# Minibinder designs against a HEPN domain-containing protein

Target sequence: MRAGFYSWACFKAQQAGEYAVKALLYGMGVMAYGHSIKKLLDVLSQKIEVPSELFNRARLLDRHYIPPRYPDAYIEGSPYEYYGENDAREAINSAREIIEFIRRIAHEKIEKS

Starting binder, 63 residues: MLEKLFSMQLRLLDMMLAIVEEGSDAPDAVFALADKVDAAYEKVKREFKRRQALATGESPNNQ

Structure prediction before any mutation:
């Protein structure tokens, strides 16, 4: 049961990072597509400076996006025995770093026009 | 709107981390919060698409 939550948490961490970058891009008038956080940060970097460490966080998170139409031996997107606490912790912290950066940029654009 | 989304996402991450570190069963609240984050994101997306359409569709800025 906990192993299934670890994989779900990794997946949701990826989604959170993806949504945050997209939301900022939308707020800047840029249409954002796709699920790769790294590629979304590439687009953002054309507008503002993006720390290189966030790209490392994004690449890590991109591994946790689970395409819904690609079954494997279990058909599930929950490979319980392959995910551990460290995987989930690392994904959660990576998403936090991205979202905190994105939030700071959003505040700066609203305040420091 | 953006700050509300980001705040909810950070709360979701905090709740998930606590569950992971305690090794406990995930309460319904974490799944409900994840759904609310999804909904908040969709609201942000719809609103900014709406604003973009108004800015270009009205063309009052272009005379």
């Amino acid at each position: 049961m906990r192993a299934g939550f670890y994989s779900w948490a990794c997946f949701k961490a990826q989604q959170a990072g993806e949504y945050a970058v997209k939301a900022l891009l939308y707020g800047m008038g840029v249409m954002a597509y796709g699920h790769s956080i790294k590629k979304l940060l590439d687009v953002l970097s054309q507008k503002i400076e993006v720390p290189s460490e966030l790209f490392n966080r994004a690449r890590l998170l991109d591994r946790h996006y689970i395409p819904p139409r690609y079954p494997d031996a279990y058909i599930e997107g929950s490979p319980y025995e392959y995910y551990g606490e460290n995987d989930a912790r690392e994904a959660i912290n990576s998403a936090r770093e991205i979202i905190e950066f994105i939030r700071r940029i959003a505040h700066e654009k609203i305040e420091k026009s | 709107m953006l700050e509300k989304l980001f705040s909810m996402q950070l709360r979701l991450l905090d709740m998930m981390l606590a569950i992971v570190e305690e090794g406990s069963d995930a309460p319904d609240a974490v799944f409900a919060l994840a759904d609310k984050v999804d909904a908040a994101y969709e609201k942000v997306k719809r609103e900014f698409k709406r604003r973009q359409a108004l800015a270009t569709g009205e063309s009052p800025n272009n005379q």

The site is a largely helical face of the target. Binder helix 1 runs from target R103 and H107, across A20, A16, I99 and I92, to F5 and R89. Helix 2 returns past target W8, K12, Y19 and Y26. All structures and effects on binding described here come from prediction, not from laboratory measurement.

Each design is made from the best sequence so far, called the template, and compared with it. Replacements always refer to the binder.

1. For the D38Y, Y41K, F48S variant, binding is predicted to be no different. On helix 2, D38 gives up its salt bridge to target K12, and the new tyrosine rests against target Y19. K41 keeps only Y19 of the old ring's partners, losing K22 and Y26, while S48 hydrogen bonds to the target Y26 backbone. The new contacts may offset the lost ones. The template stays.

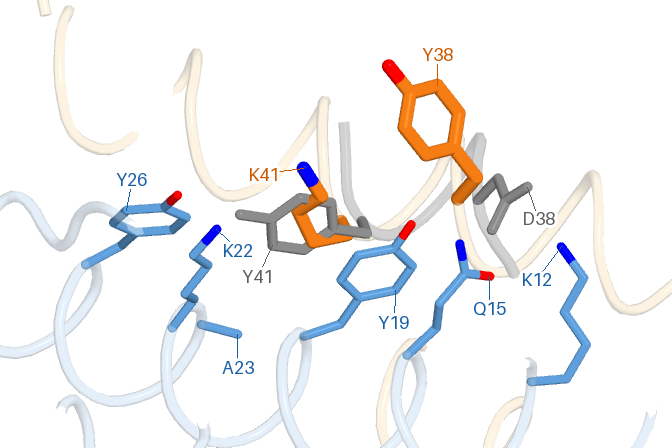
Y41K and D38Y near target K12, Y19, K22 and Y26, with old side chains in gray, new ones in orange and target residues in blue. Dashes in these pictures mark polar contacts in a single prediction; the description keeps to bonds found in a majority of the models.

2. If Q9N, L17G and E21R are tested together, they should come out level with the template. N9 preserves the glutamine's hydrogen bond to the target A16 backbone. Further along helix 1, G17 loses the leucine's packing against target R89 and I92, and R21 ends the salt bridge to R89. That end of the helix appears forgiving, though added contact between helix 2 and target Y19 may compensate.

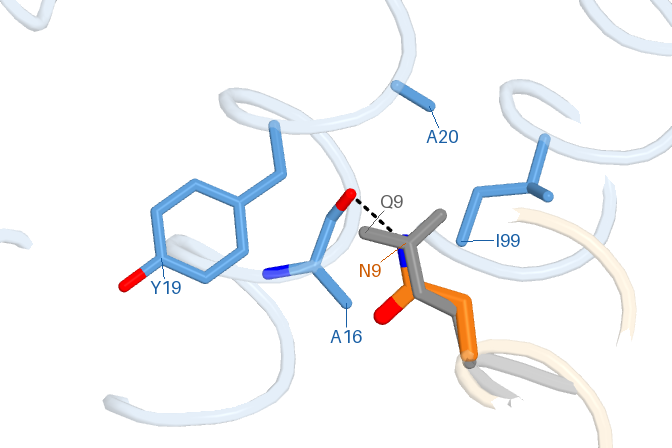
Q9N beside target A16, Y19, A20 and I99.

3. The short version for D38L with Q52V: no predicted change in binding. Leucine trades the salt bridge to target K12 for nonpolar contact with Y19, much as tyrosine does in design 1. Q52 only grazes target G29 and M31, and valine finds no lasting partner. The salt bridge seems replaceable.

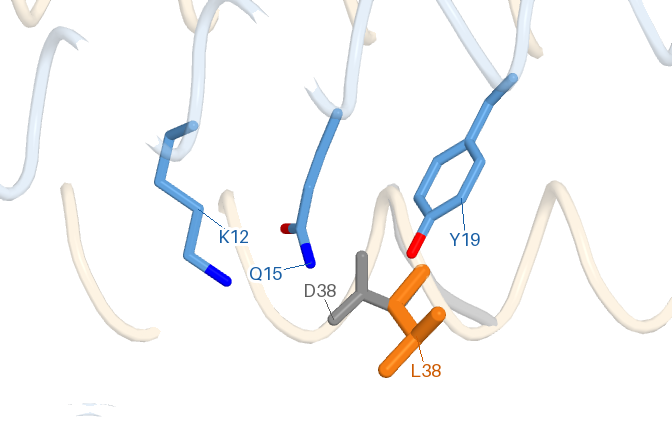
D38L beside target K12, Q15 and Y19.

4. The variant with A34G and Q52H is expected to associate as readily as the template. Glycine removes the methyl group that helix 2 sets against target W8, while H52 settles against target M31 and binder F31 gains contact with target F5. These small changes may cancel, and neither replacement is kept.

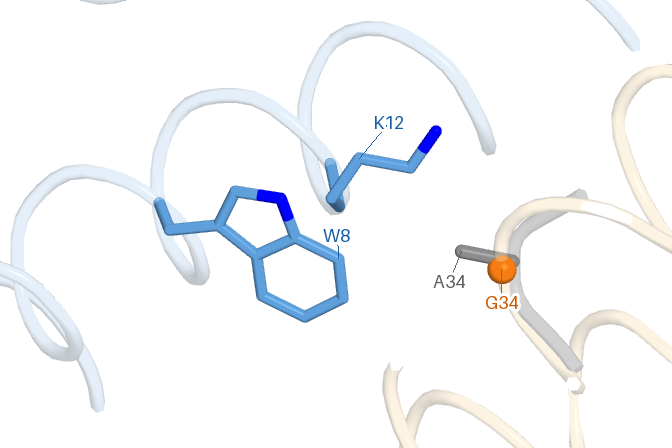
A34G beside target W8 and K12.

5. The expected effect of M16L, L17R and Q52A is that binding gets neither stronger nor weaker. L16 retains the methionine's hydrophobic partners, target F5, W8, A9 and I92, but does not reach K12. R17 exchanges the leucine's packing for a place near the positive charge of target R96, with no apparent net penalty. A52 stays clear of the target.

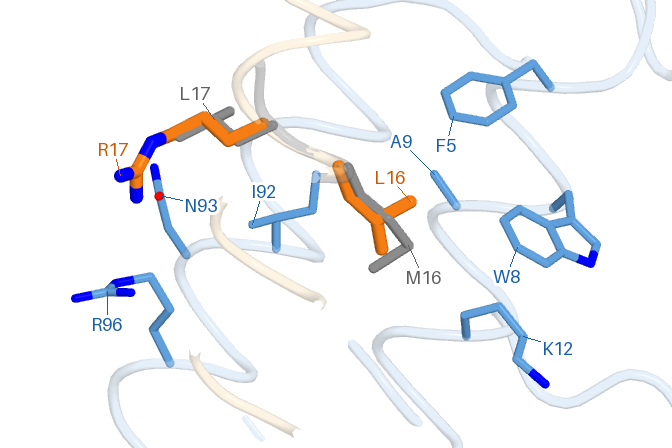
M16L and L17R among target F5, W8, A9, K12, I92 and R96.

6. With Q9I and P27R in place, the binder is predicted to outperform the template. I9 loses the hydrogen bond to the target A16 backbone but still lies against A16 and I99, nonpolar neighbors that plausibly suit it. On helix 2, R27 reaches target F5 where proline has no regular contact, despite the like charge of target R2 nearby. Binder V30, F31 and V37 also gain packing, while helix 1 loses some. Neither replacement can be credited alone, and both enter the new template.

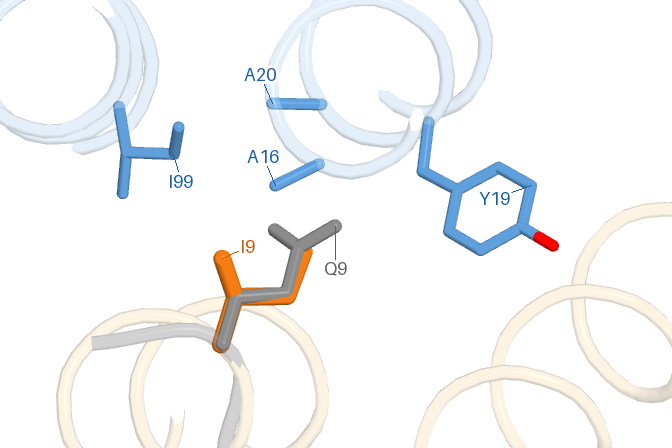
Q9I beside target A16, Y19, A20 and I99.

7. For the L13Y, Y41W variant, the model predicts worse binding. L13 sits midway along helix 1 against target I92, A95 and R96. Tyrosine keeps these partners, extends to A16 and I99, and hydrogen bonds to the backbone of target A13 and G17. W41 adds target A23 but loses the hydrogen bond to Y26, and binder E3 loses packing against target R103. The larger rings may crowd the interface, though either could be responsible. Neither is kept.

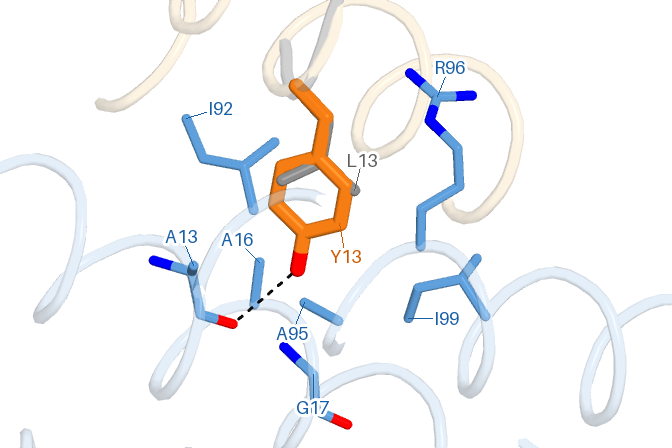
L13Y among target A13, A16, G17, I92, A95, R96 and I99.

8. L17Q with E21Y should come out level with the template. Q17 swaps packing against target R89 and I92 for a hydrogen bond to R96. Y21 lies along target R89 and hydrogen bonds to it, in place of the salt bridge. Neutral polar groups appear to serve these arginines about as well as the original pair.

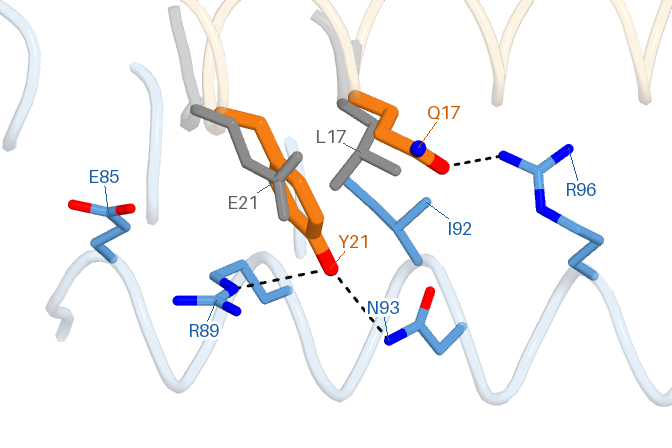
L17Q and E21Y near target E85, R89, I92 and R96.

9. For L17Q with E21H, computed binding again does not change. Q17 hydrogen bonds to target R96 and this time also touches I92, while H21 only brushes target E85 and R89. Only position 21 differs from design 8, so a firm contact with R89 seems to add little.

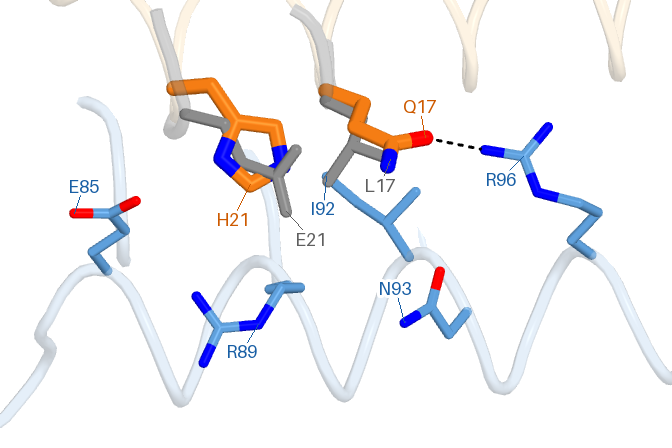
L17Q and E21H near target E85, R89, I92 and R96.

10. The I9Q, R27Y variant is expected to associate as readily as the template. Q9 restores the hydrogen bond to the target A16 backbone, and Y27 covers target F5 without placing a positive charge beside R2. Helix 1 gains some contacts as helix 2 loses some with target Y19. Reaching F5, which both arginine and tyrosine do, may matter more than having isoleucine at position 9. The template retains I9 and R27.

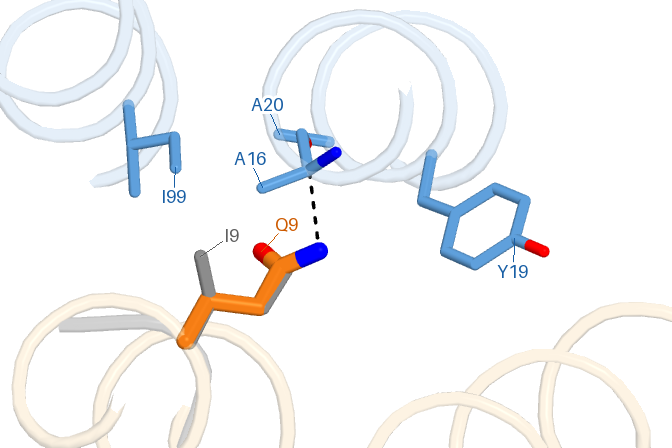
I9Q beside target A16, Y19, A20 and I99.

11. The predicted effect of K45L with F48V is weaker binding. Both new side chains still meet target Y26, but valine loses the phenylalanine's contact with G27. Less coverage, or valine's poor helix propensity, could contribute. The smaller S48 is tolerated in design 1, however, so size alone is not the explanation, and the contacts leave the cause open. The pair is dropped.

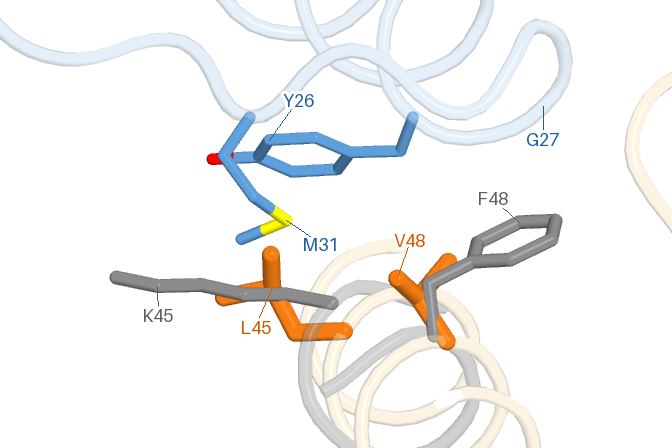
F48V and K45L near target Y26, G27 and M31.

12. With L2P, M16L and L54I in place, the binder is predicted to outperform the template. P2, just before helix 1, keeps target A23 but lets go of I110. L16 holds target W8, A9 and I92 without K12, and position 54 stays off the target. Binder F6 and V44 gain contact with target A23, and F48 moves from target G27 to G29. Subtly better seating is plausible, but the replaced residues gain no contacts that explain it. All three enter the template.

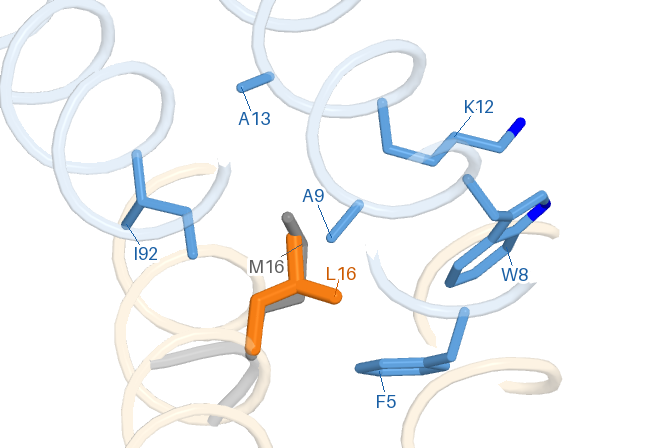
M16L among target F5, W8, A9, K12, A13 and I92.

13. For the I19M, F31M, D38W variant, predicted binding is far worse, and the binder adopts a different pose. I19 and F31 both cover target F5 in the template, and neither methionine does: M19 moves to target K12 and A16, while M31 keeps only W8. W38 retains packing against target Y19 but loses the hydrogen bond to it and the salt bridge to K12. Since designs 1 and 3 tolerate losing that bridge, uncovering F5 or adding tryptophan's bulk seems the likelier cause. The template stays.

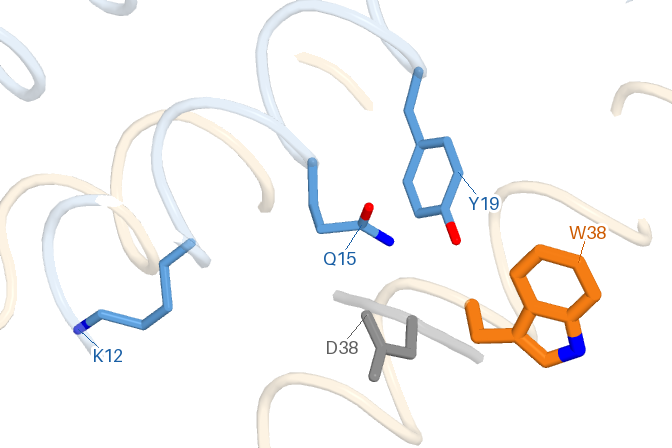
D38W beside target K12, Q15 and Y19.

14. If V30A and Q52H are tested, they should finish level with the template. V30 only skims target F5 and W8, and alanine still skims W8. H52 makes no persistent contact here. Both helix 2 positions lie at the rim, where there is probably little to lose.

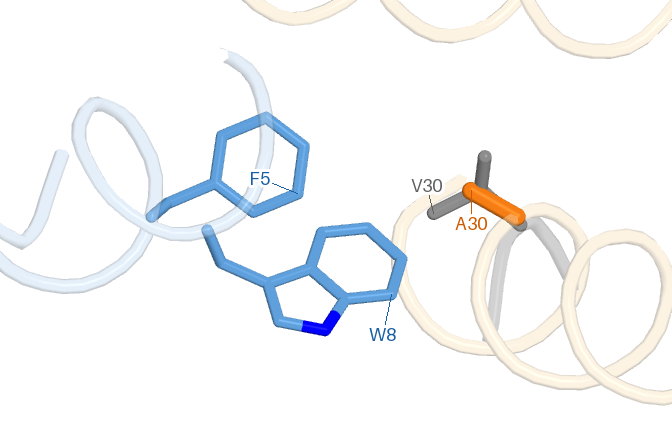
V30A beside target F5 and W8.

15. The short version for M15L, L16M and S59T: no expected change in binding. Positions 15 and 59 do not engage the target before or after. M16 regains target K12 while keeping W8, A9 and I92. Either hydrophobic side chain seems to suit this patch, which argues against crediting M16L alone for design 12. The template keeps L16.

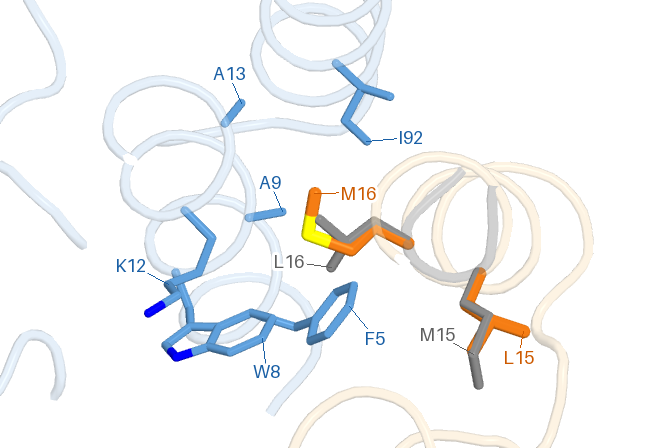
L16M and M15L, with target F5, W8, A9, K12 and I92.

16. The E3Q, V20K, R27Y variant is expected to associate far less readily than the template, and its pose shifts. Q3 loses the salt bridge to target R103 and the hydrogen bond to H107. K20 leaves the valine's pocket among target F5, Y6, E85 and A88 for R96, and Y27 moves into that area. Binder F6 is pulled off target A20 and A23. R27Y is tolerated in design 10, so a long, charged residue in the valine's place, or the lost glutamate, is more suspect. None is kept.

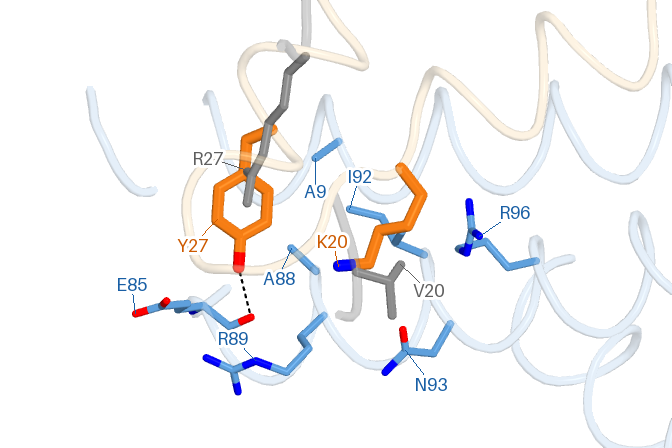
R27Y and V20K near target E85, A88, I92 and R96, with the old binder laid onto the new pose.

17. The modelled effect of L17E with I19G is that binding gets neither stronger nor weaker, although the pose shifts. E17 leaves the leucine's partners, target R89 and I92, and forms a salt bridge with R103, which binder E3 relinquishes. G19 loses the contact with target F5. Helix 1 evidently slides along the site, with binder I9 now on target A23 and L13 on A20. This arrangement offers no predicted gain and is not carried forward.

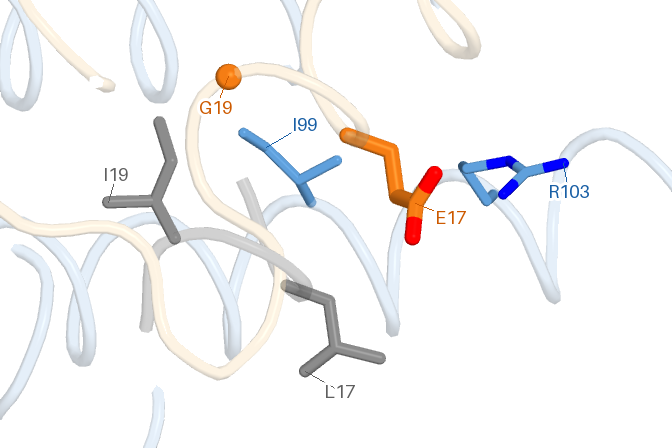
L17E and I19G, with target I99 and R103 and the old binder laid onto the new pose.

18. With L5R, Y41A and K45S in place, the binder is predicted to fall far short of the template, and it cannot be placed reliably on the target. In the template, L5 lightly touches target Y19 and A23, Y41 spans Y19, K22 and Y26, and K45 lies along Y26. Shortening both helix 2 side chains probably removes much of the support for this patch, and R5 may add an unwelcome charge. Their separate effects are unknown, and all are dropped.

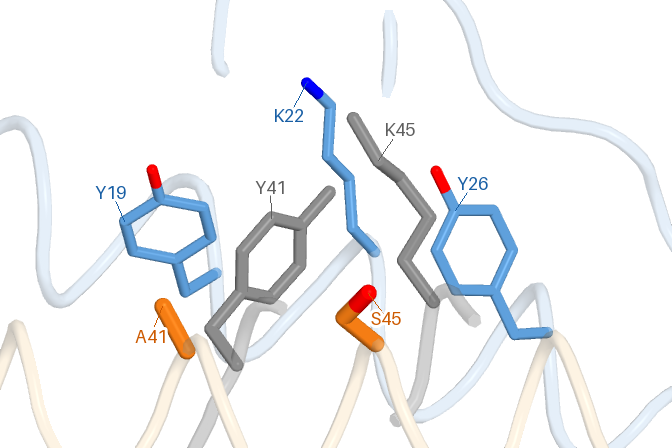
Y41A and K45S near target Y19, K22 and Y26.

19. For the L16M, L17E variant, modelled binding is far worse. M16 sits against target A16, Y19 and A20, away from the leucine's patch at W8, A9 and I92. E17 again takes target R103 from binder E3, and also lies near the negative charge of target E100. L16M is tolerated in design 15, so the glutamate may be drawing helix 1 out of register. Design 17 accommodates a similar move, so the cost seems to depend on the neighboring residues. The template stays.

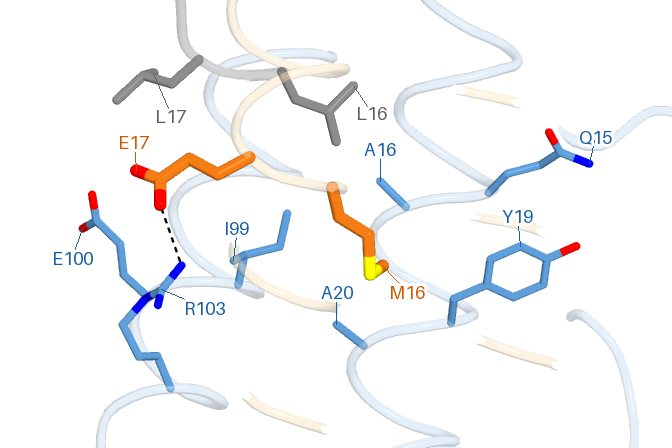
L16M and L17E near target A16, Y19, A20, E100 and R103, with the old binder laid onto the new pose.

The best binder overall is design 12, which carries L2P, Q9I, M16L, P27R and L54I. It is predicted to bind better than the starting sequence, with a confidently modelled interface.

Final sequence: MPEKLFSMILRLLDMLLAIVEEGSDARDAVFALADKVDAAYEKVKREFKRRQAIATGESPNNQ

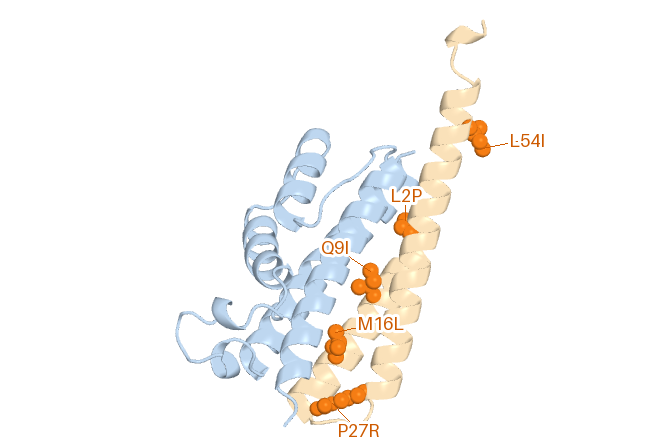
The final complex, with the target in pale blue, the binder in pale orange and side chains that differ from the start as orange spheres.

The predictions favor a mostly hydrophobic face on binder helix 1. F6 lies against target A20, A23 and I102, I9 against A16 and I99, L13 against I92 and A95, L16 against W8 and A9, and V20 between F5, Y6 and A88. Position 9 also accepts glutamine, and position 16 methionine. Binder E3 and D14 pair with target R103 and R96, though F6 and D14 are never varied.

On helix 2, they favor covering target F5 and W8 with binder F31 and a long or aromatic residue at 27. Substantial side chains such as Y41, K45 and F48 serve the patch around target Y19 and Y26. Binder positions 21 and 52 are permissive, 38 accepts leucine or tyrosine, and 17 takes several kinds of side chain.

The predictions disfavor larger rings at binder positions 13 and 41 together, K45L with F48V, and shortening 41 and 45 alongside L5R. They also disfavor I19M with F31M and D38W, and V20K with the loss of E3. Glutamate at 17 is risky, since it accompanies a displaced helix 1 both times it appears. These warnings all come from combined replacements, so they apply most firmly to the combinations.